The binder covers a patch of helices and loops where hydrophobic side chains lie among aspartates and glutamates. This surface belongs to a PAS domain S-box protein from the Rhizobium/Agrobacterium group, and the sequence shown may be just one domain of it.

Target: MDCPDGRAIRETGYYTWDILENLVCLDKVCAAIFEFSEMEGAEGLPIEAFIEKIAPSDREKIAKAIHDCLLDGTLYHEEYPLVLQSGAMRWVRVDGRMVYDEQGDPVRGIGSMMDVTVERLLTSGLTRQ

Starting minibinder, 63 residues: MRLTRRDERAIRLYERAYEHAARRGGDPAAFDRIERFMSYVLRGSPDLLAEILRRLAARYRRQ

The predicted pose of the binder on its target:
């Protein structure tokens, strides 16, 4: 179980992505979900640092989904498992959208995330062996 | 190579990211991160990736 004190992280976290600088800044909830320090989240991390924490079989799909949102301007909504340094396996739900300048170019991403591990375990509990 | 409108948006995105990095002092790590992300997401579009790299080389040939 990935709830060592009997509770999952259920708060919504918020992030912003400076596209041209390639820095994703996280609030403390997002940082906790991805197991980054609060300082790392505040200073910002490249988007690749987040992709590297995604389960390997999902990385290419999610990187492509992020890129499609950059190019097409659609809303981002994905759920995927993380493989964390602690050994925890978490599922995260991430929502986001791009912010554009006057020339129509994306300059910032903004969004939110939630740990949905408990929800996924409850939904799949009948099929677990 | 025939470029779709989507291809042109991708080219513009990466050209702007490179120009931004160059204007901020040309930190090699910043260029490397842009190139790694671009190469990763464009693995299935090698002609588009090559076109972007060709345009960047022409624009920044002194680097």
């Amino acid at each position: 179980m990935d709830c060592p004190d009997g509770r999952a992280i259920r708060e919504t976290g918020y992030y912003t992505w400076d596209i041209l600088e390639n820095l994703v800044c996280l609030d403390k909830v997002c940082a906790a979900i991805f197991e980054f320090s609060e300082m790392e989240g505040a200073e910002g991390l490249p988007i690749e640092a987040f992709i590297e924490k995604i389960a390997p079989s999902d990385r290419e799909k999610i990187a492509k989904a992020i890129h499609d949102c950059l190019l097409d301007g659609t809303l981002y909504h994905e759920e995927y498992p993380l493989v964390l340094q602690s050994g925890a396996m978490r599922w995260v739900r991430v929502d986001g959208r791009m912010v554009y300048d006057e020339q129509g170019d994306p300059v910032r991403g903004i969004g939110s995330m939630m740990d949905v591990t408990v929800e996924r375990l409850l939904t799949s509990g009948l099929t677990r062996q | 190579m025939r470029l779709t409108r989507r291809d042109e948006r991708a080219i513009r995105l990466y050209e702007r990211a490179y120009e931004h990095a160059a204007r901020r002092g040309g930190d090699p790590a910043a260029f490397d991160r842009i190139e790694r992300f671009m190469s990763y997401v464009l693995r299935g579009s090698p002609d588009l990736l090559a076109e972007i790299l060709r345009r960047l080389a022409a624009r920044y040939r002194r680097q």

The binder's first helix runs from target residues H67, L71 and D72 past D105 to L20 and E21. Its second helix faces target P46 to E48 and the stretch from R59 to H67. Every structure and effect on binding here is a computed estimate, presumably sensible but never measured. Each design makes a change to the parent, the best design so far, which at first is the starting sequence.

R12K seems to leave predicted affinity intact. In the first helix, the binder's arginine forms a salt bridge with target D105 and a hydrogen bond to target Q103. Lysine keeps the positive charge and the bridge but gives up the hydrogen bond, which therefore appears dispensable. A tie does not displace the parent, so R12 stays.

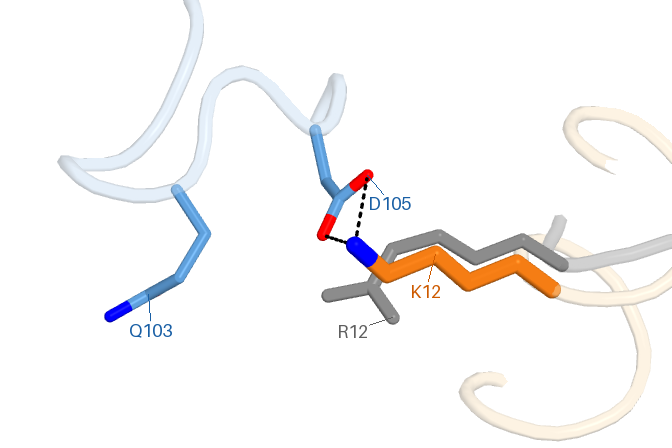
R12K beside target Q103 and D105, with the old side chain in gray, the new one in orange and target residues in blue. The close-ups each come from a single predicted structure, whose polar contacts are dashed; the discussion ignores those that don't recur across predictions.

The change R9F is predicted to loosen the binder's hold. This first-helix arginine rests against target L71, donates a hydrogen bond to its backbone and pairs with target D72. Phenylalanine touches target L71, D105 and P106, but its ring can make neither polar interaction. The new contact apparently does not make up for that loss.

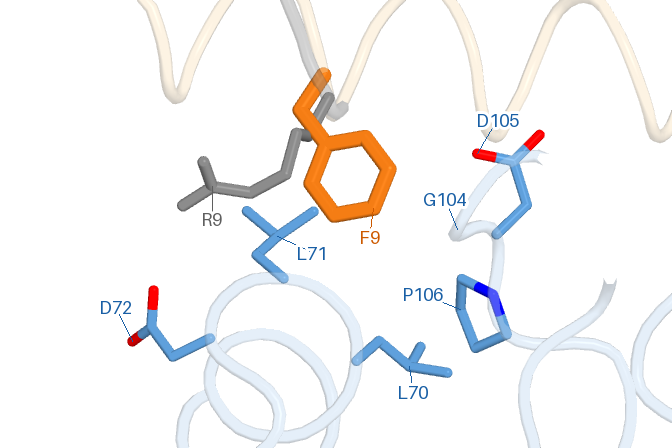
R9F with target L71, D72, D105 and P106.

Against the target, the R6F variant is expected to perform worse than the parent. Near the start of the first helix, binder R6 forms salt bridges with target D68 and D72 while lying against L71. Phenylalanine retains only the leucine contact, leaving the acids without this positive partner. Binder R33 and F37 also lose some packing in the second helix.

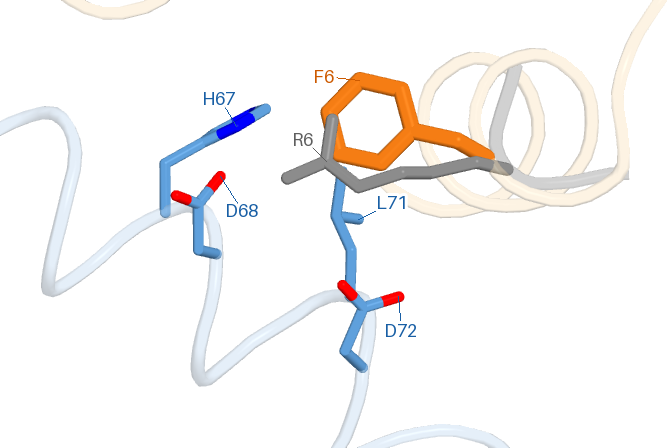
R6F with target H67, D68, L71 and D72.

For H20I, the computed call is worse. Binder H20, farther along the first helix, sits against target L20 and E21 and hydrogen-bonds to the glutamate. Isoleucine still touches both but has no polar group to offer, a plausible drawback next to a carboxylate. Binder R33 also loses touch with target P46.

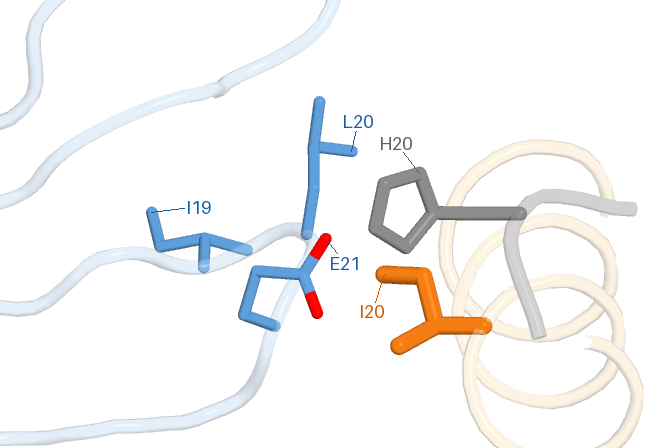
H20I with target I19, L20 and E21.

L13W seems to diminish predicted affinity sharply. In the middle of the first helix, the binder's leucine meets target L70. Tryptophan keeps that contact and reaches target I19, yet binder F37 loses L70 and binder R12 no longer nestles against target D105. The large indole may crowd its neighbours: a side chain can touch more of the target while the interface as a whole fits less well.

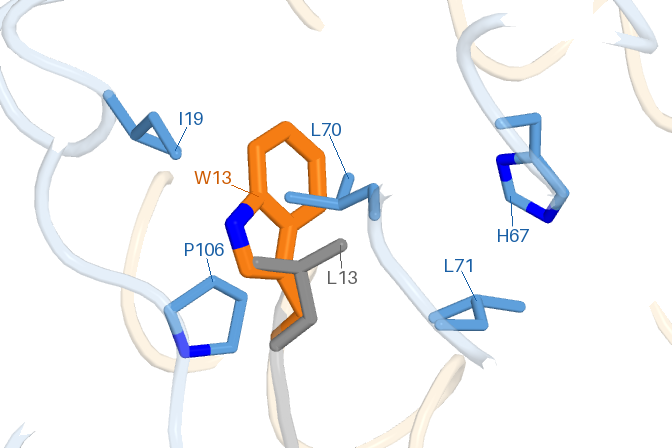
L13W with target I19, L70 and their neighbours.

With F37I, the modelled hold on the target is much looser. The binder's phenylalanine extends from the second helix to target I47, E48 and L70, whereas the shorter, branched isoleucine reaches only E48. Losing the hydrophobic partners is the likely cost. Contacts along the first helix shift too, including loss of the salt bridge from binder R16 to target D101.

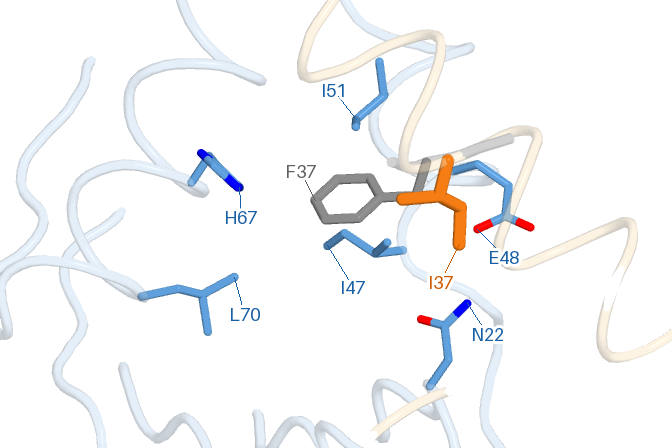
F37I with target I47, E48, I51 and L70.

The R6Y variant falls short of the parent in the prediction. Tyrosine hydrogen-bonds to target H67 and D68 and leans on H67 and L71, but the arginine's salt bridges to target D68 and D72 are gone. Neutral hydrogen bonds appear to be a poor substitute for charge at this acidic spot.

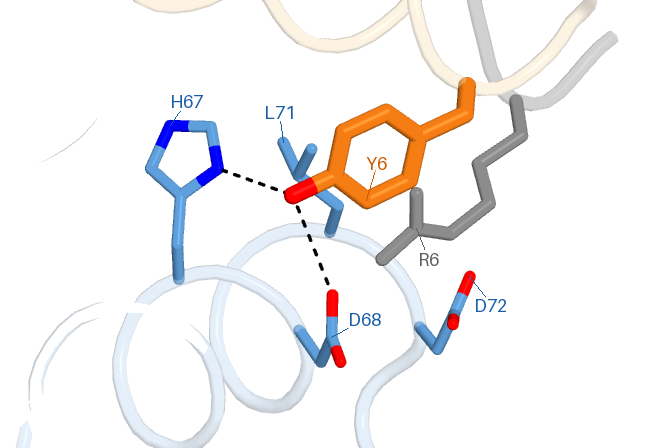
R6Y with target H67, D68, L71 and D72.

For Y14A, the predicted verdict is far worse. The binder's first-helix tyrosine both lies against target H67 and hydrogen-bonds to it, while alanine makes no lasting contact with the target. Elsewhere, binder R43 loses its salt bridge to target E60, and binder R33 finds polar partners in target E21 and N22. Such distant shifts suggest that the tyrosine helps seat the whole binder.

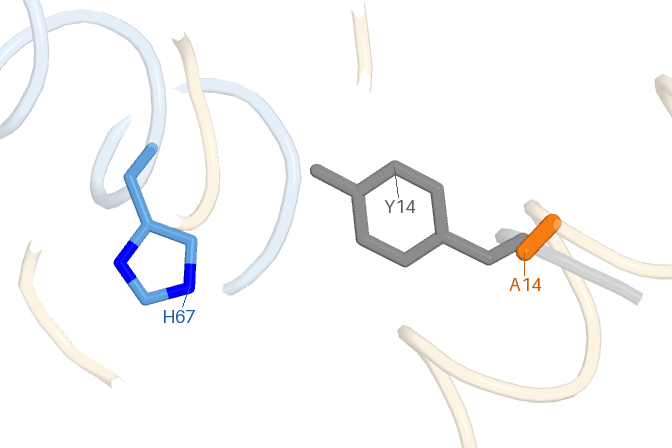
Y14A with target H67.

R6N seems to lower the computed affinity. Asparagine still touches target L71, but it is short and neutral, and the bridges to target D68 and D72 disappear. No other contacts change, which makes this a cleaner comparison than the aromatic replacements. Together they point to a need for arginine's charge and reach.

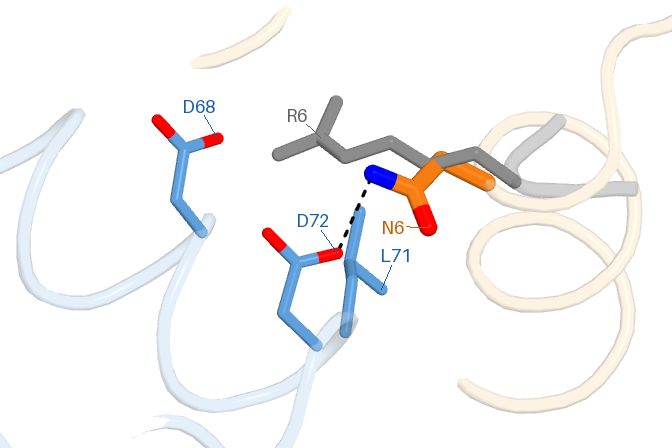
R6N with target D68, L71 and D72.

The change Y14N gives a looser predicted hold. Asparagine can form hydrogen bonds in principle, but here it keeps neither the bond nor the packing with target H67. The penalty is smaller than with alanine, though the contacts do not clearly show why. Polarity alone apparently cannot replace a ring long enough to reach the histidine.

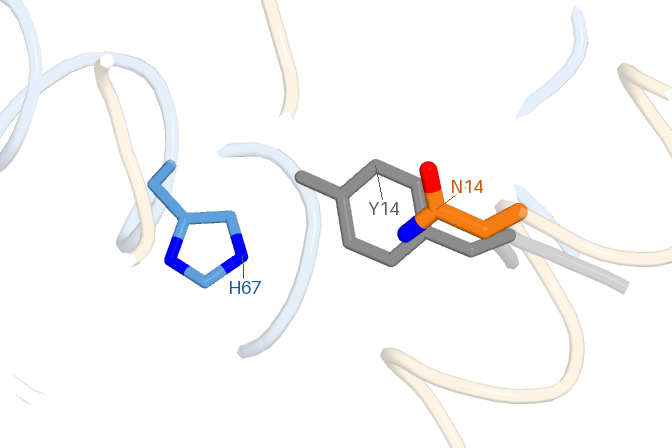
Y14N with target H67.

The H20W variant is modelled as performing worse than the parent. Tryptophan preserves the hydrogen bond to target E21 and the contact with target L20, but no longer fits against the glutamate, and binder R43 loses its bridge to target E60. Isoleucine keeps the packing without the bond, and tryptophan keeps the bond with less packing, so histidine may suit this position by providing both.

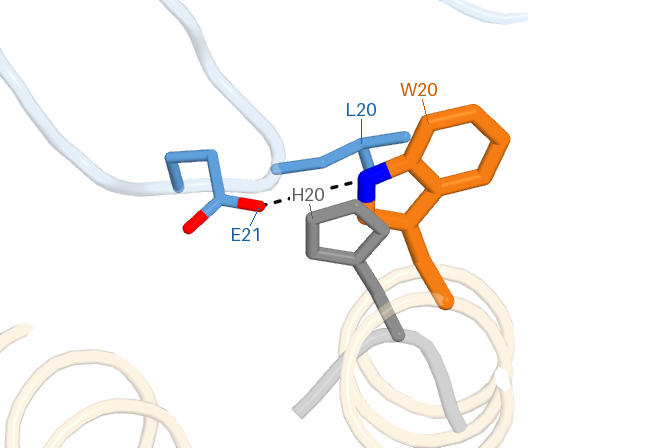
H20W with target L20 and E21.

For A17R, the computed call is far better. The first-helix alanine only grazes target L20, while arginine extends toward target I19, L20, N22 and E48, touching each lightly. Binder L13 gains contact with target L71 and binder V41 with target K64, although binder R9 and F37 lose some packing. These contacts do not readily explain so large a gain, but a positive charge near E48 is a plausible contributor. This design becomes the parent.

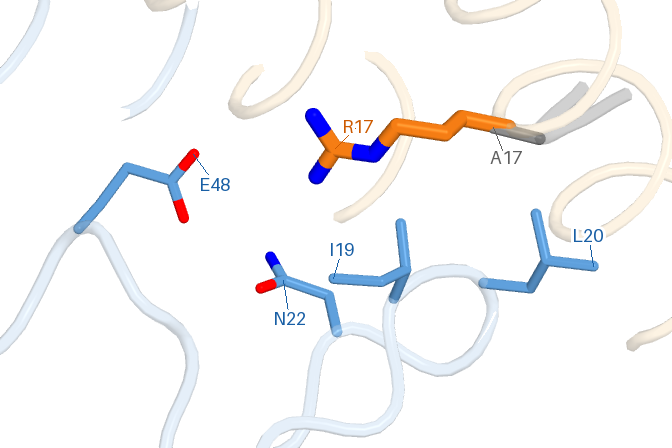
A17R with target I19, L20, N22 and E48.

V41A seems to enhance predicted affinity. On the second helix, valine touches target A63, K64 and H67, and alanine keeps A63 and H67. Around it, binder F37 gains contact with target E48, binder Y40 with target I51 and binder L42 with target H67. The smaller side chain may let the helix settle more closely, and alanine also favors helical structure more than valine does. The change is carried forward, making A17R+V41A the parent.

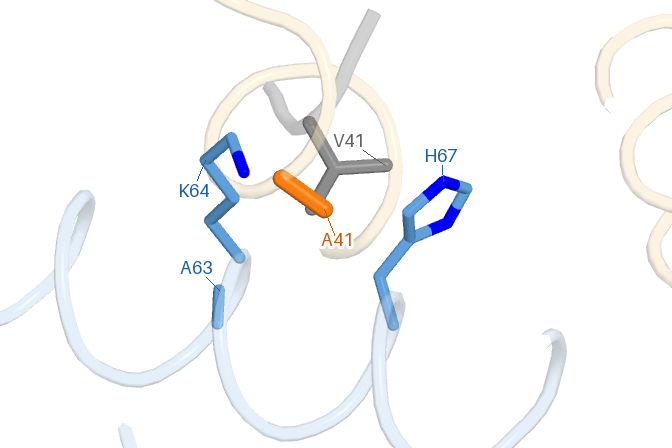
V41A with target A63, K64 and H67.

With R16H, the expected hold is neither tighter nor looser. Histidine lies against target L20 and D105 as the first-helix arginine does, but lacks its salt bridge to D105. Binder R12 still pairs with that aspartate, which may be why the loss is tolerated. The parent keeps R16.

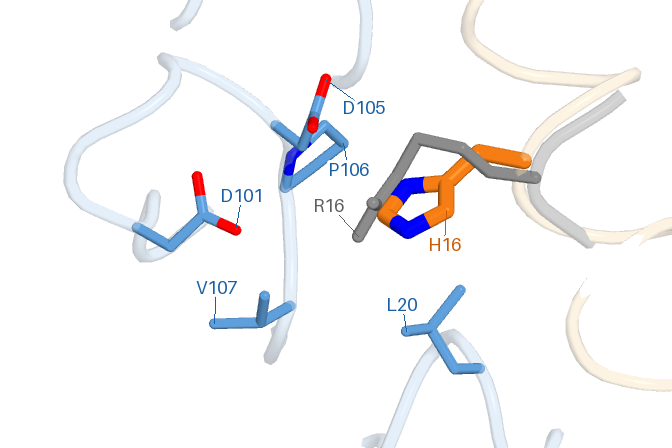
R16H with target L20, D101, D105 and P106.

The Y40R variant is predicted to perform on par with the parent. At this second-helix position, arginine's long chain preserves the tyrosine's contacts with target I51, R59 and E60. It adds a salt bridge to target E52 but also brings its charge close to the positive target R59. Attraction and repulsion may roughly cancel, and the change is not kept.

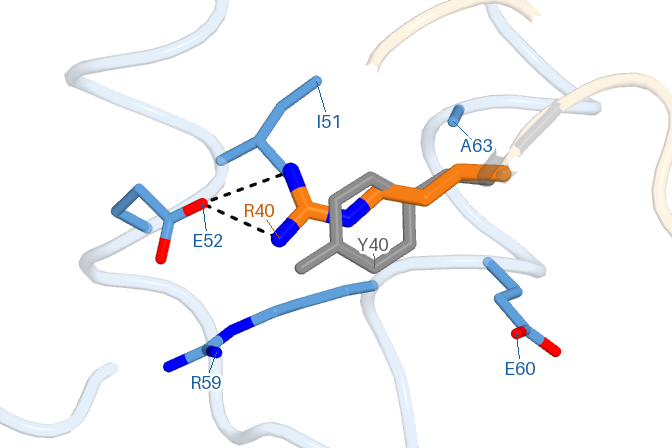
Y40R with target I51, E52, R59 and E60.

For R9K, the prediction shows no real difference. Lysine loses the salt bridge to target D72, but keeps the hydrogen bond to the backbone of target L71 and rests against that residue. Since phenylalanine loses both polar interactions and fares worse, a flexible, positive hydrogen-bond donor may matter more here than the particular bridge. The parent retains R9.

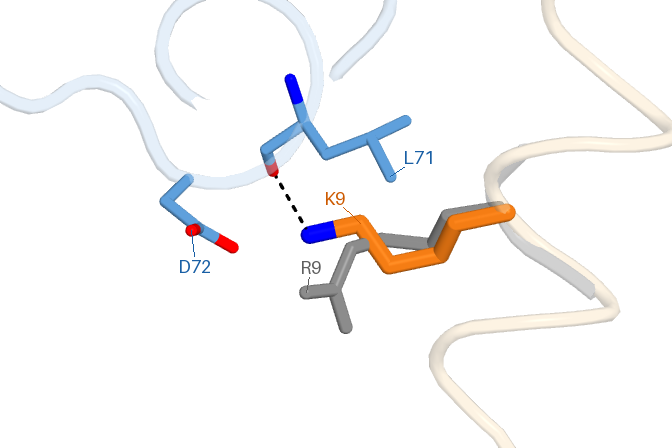
R9K with target L71 and D72.

R43G seems to preserve the modelled affinity. The binder's arginine, in the loop after the second helix, touches target E60 and forms a salt bridge with it, whereas glycine has no persistent contact. The bridge apparently adds little, as is common for charge pairs open to water. The parent is unchanged.

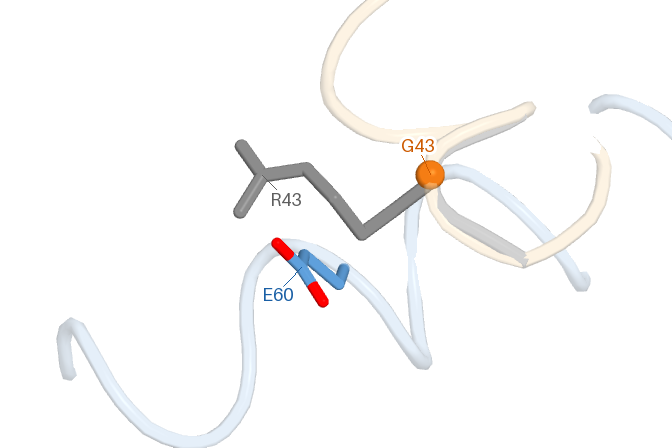
R43G with target E60.

The change L42K loosens the predicted hold greatly. At the end of the second helix, the binder's leucine lies against target H67, and lysine finds no stable contact in its place. Binder F37 also shifts, leaving target A63 for target W17 and H67, while binder Y40 loses target R59. A charge at this hydrophobic position probably disturbs how the helix sits, and L42 stays.

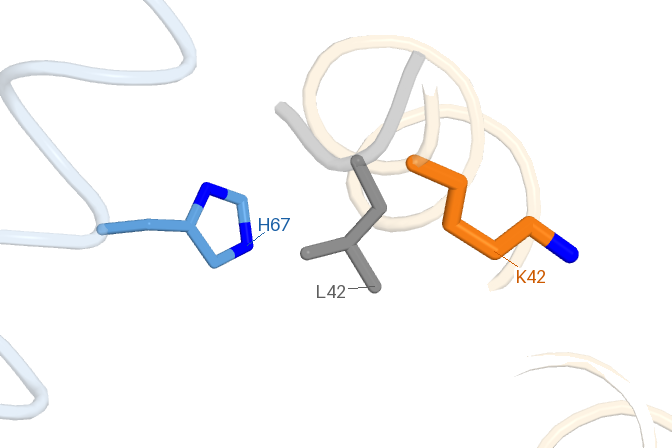
L42K with target H67.

The best design overall is A17R+V41A, which is predicted to bind far better than the start. In its confidently modelled interface, binder R17 forms a salt bridge with target E48, binder R36 pairs with target E52, and binder F37 lies among target E48, I51, A63 and I66.

Final sequence: MRLTRRDERAIRLYERRYEHAARRGGDPAAFDRIERFMSYALRGSPDLLAEILRRLAARYRRQ

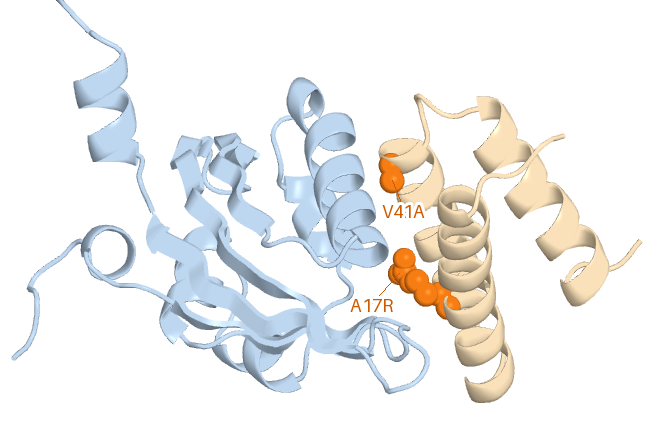
The final complex, with the target in pale blue, the binder in pale orange and the side chains changed by A17R+V41A as orange spheres.

For this target, the predictions favor a closely fitted hydrophobic centre carried by binder positions 13, 14, 37 and 42. That means leucine at 13 against target L70 and L71, tyrosine at 14 and leucine at 42 against target H67, and phenylalanine at 37 reaching toward target I51 and I66. Beside them, alanine is preferred to valine at binder position 41.

Around that centre, the predictions favor polar partners for particular target acids: arginine at binder position 6 for D68 and D72, arginine at 17 for E48, and histidine at 20 for E21. There is more freedom elsewhere on the binder, where lysine serves at 9 or 12, histidine at 16, arginine at 40 and glycine at 43, each tried on its own.

The binder changes to avoid, by these predictions, are neutral replacements at 6, phenylalanine at 9, tryptophan's bulk at 13 or 20, a nonpolar side chain at 20, smaller side chains in place of the rings at 14 and 37, and a positive charge at 42.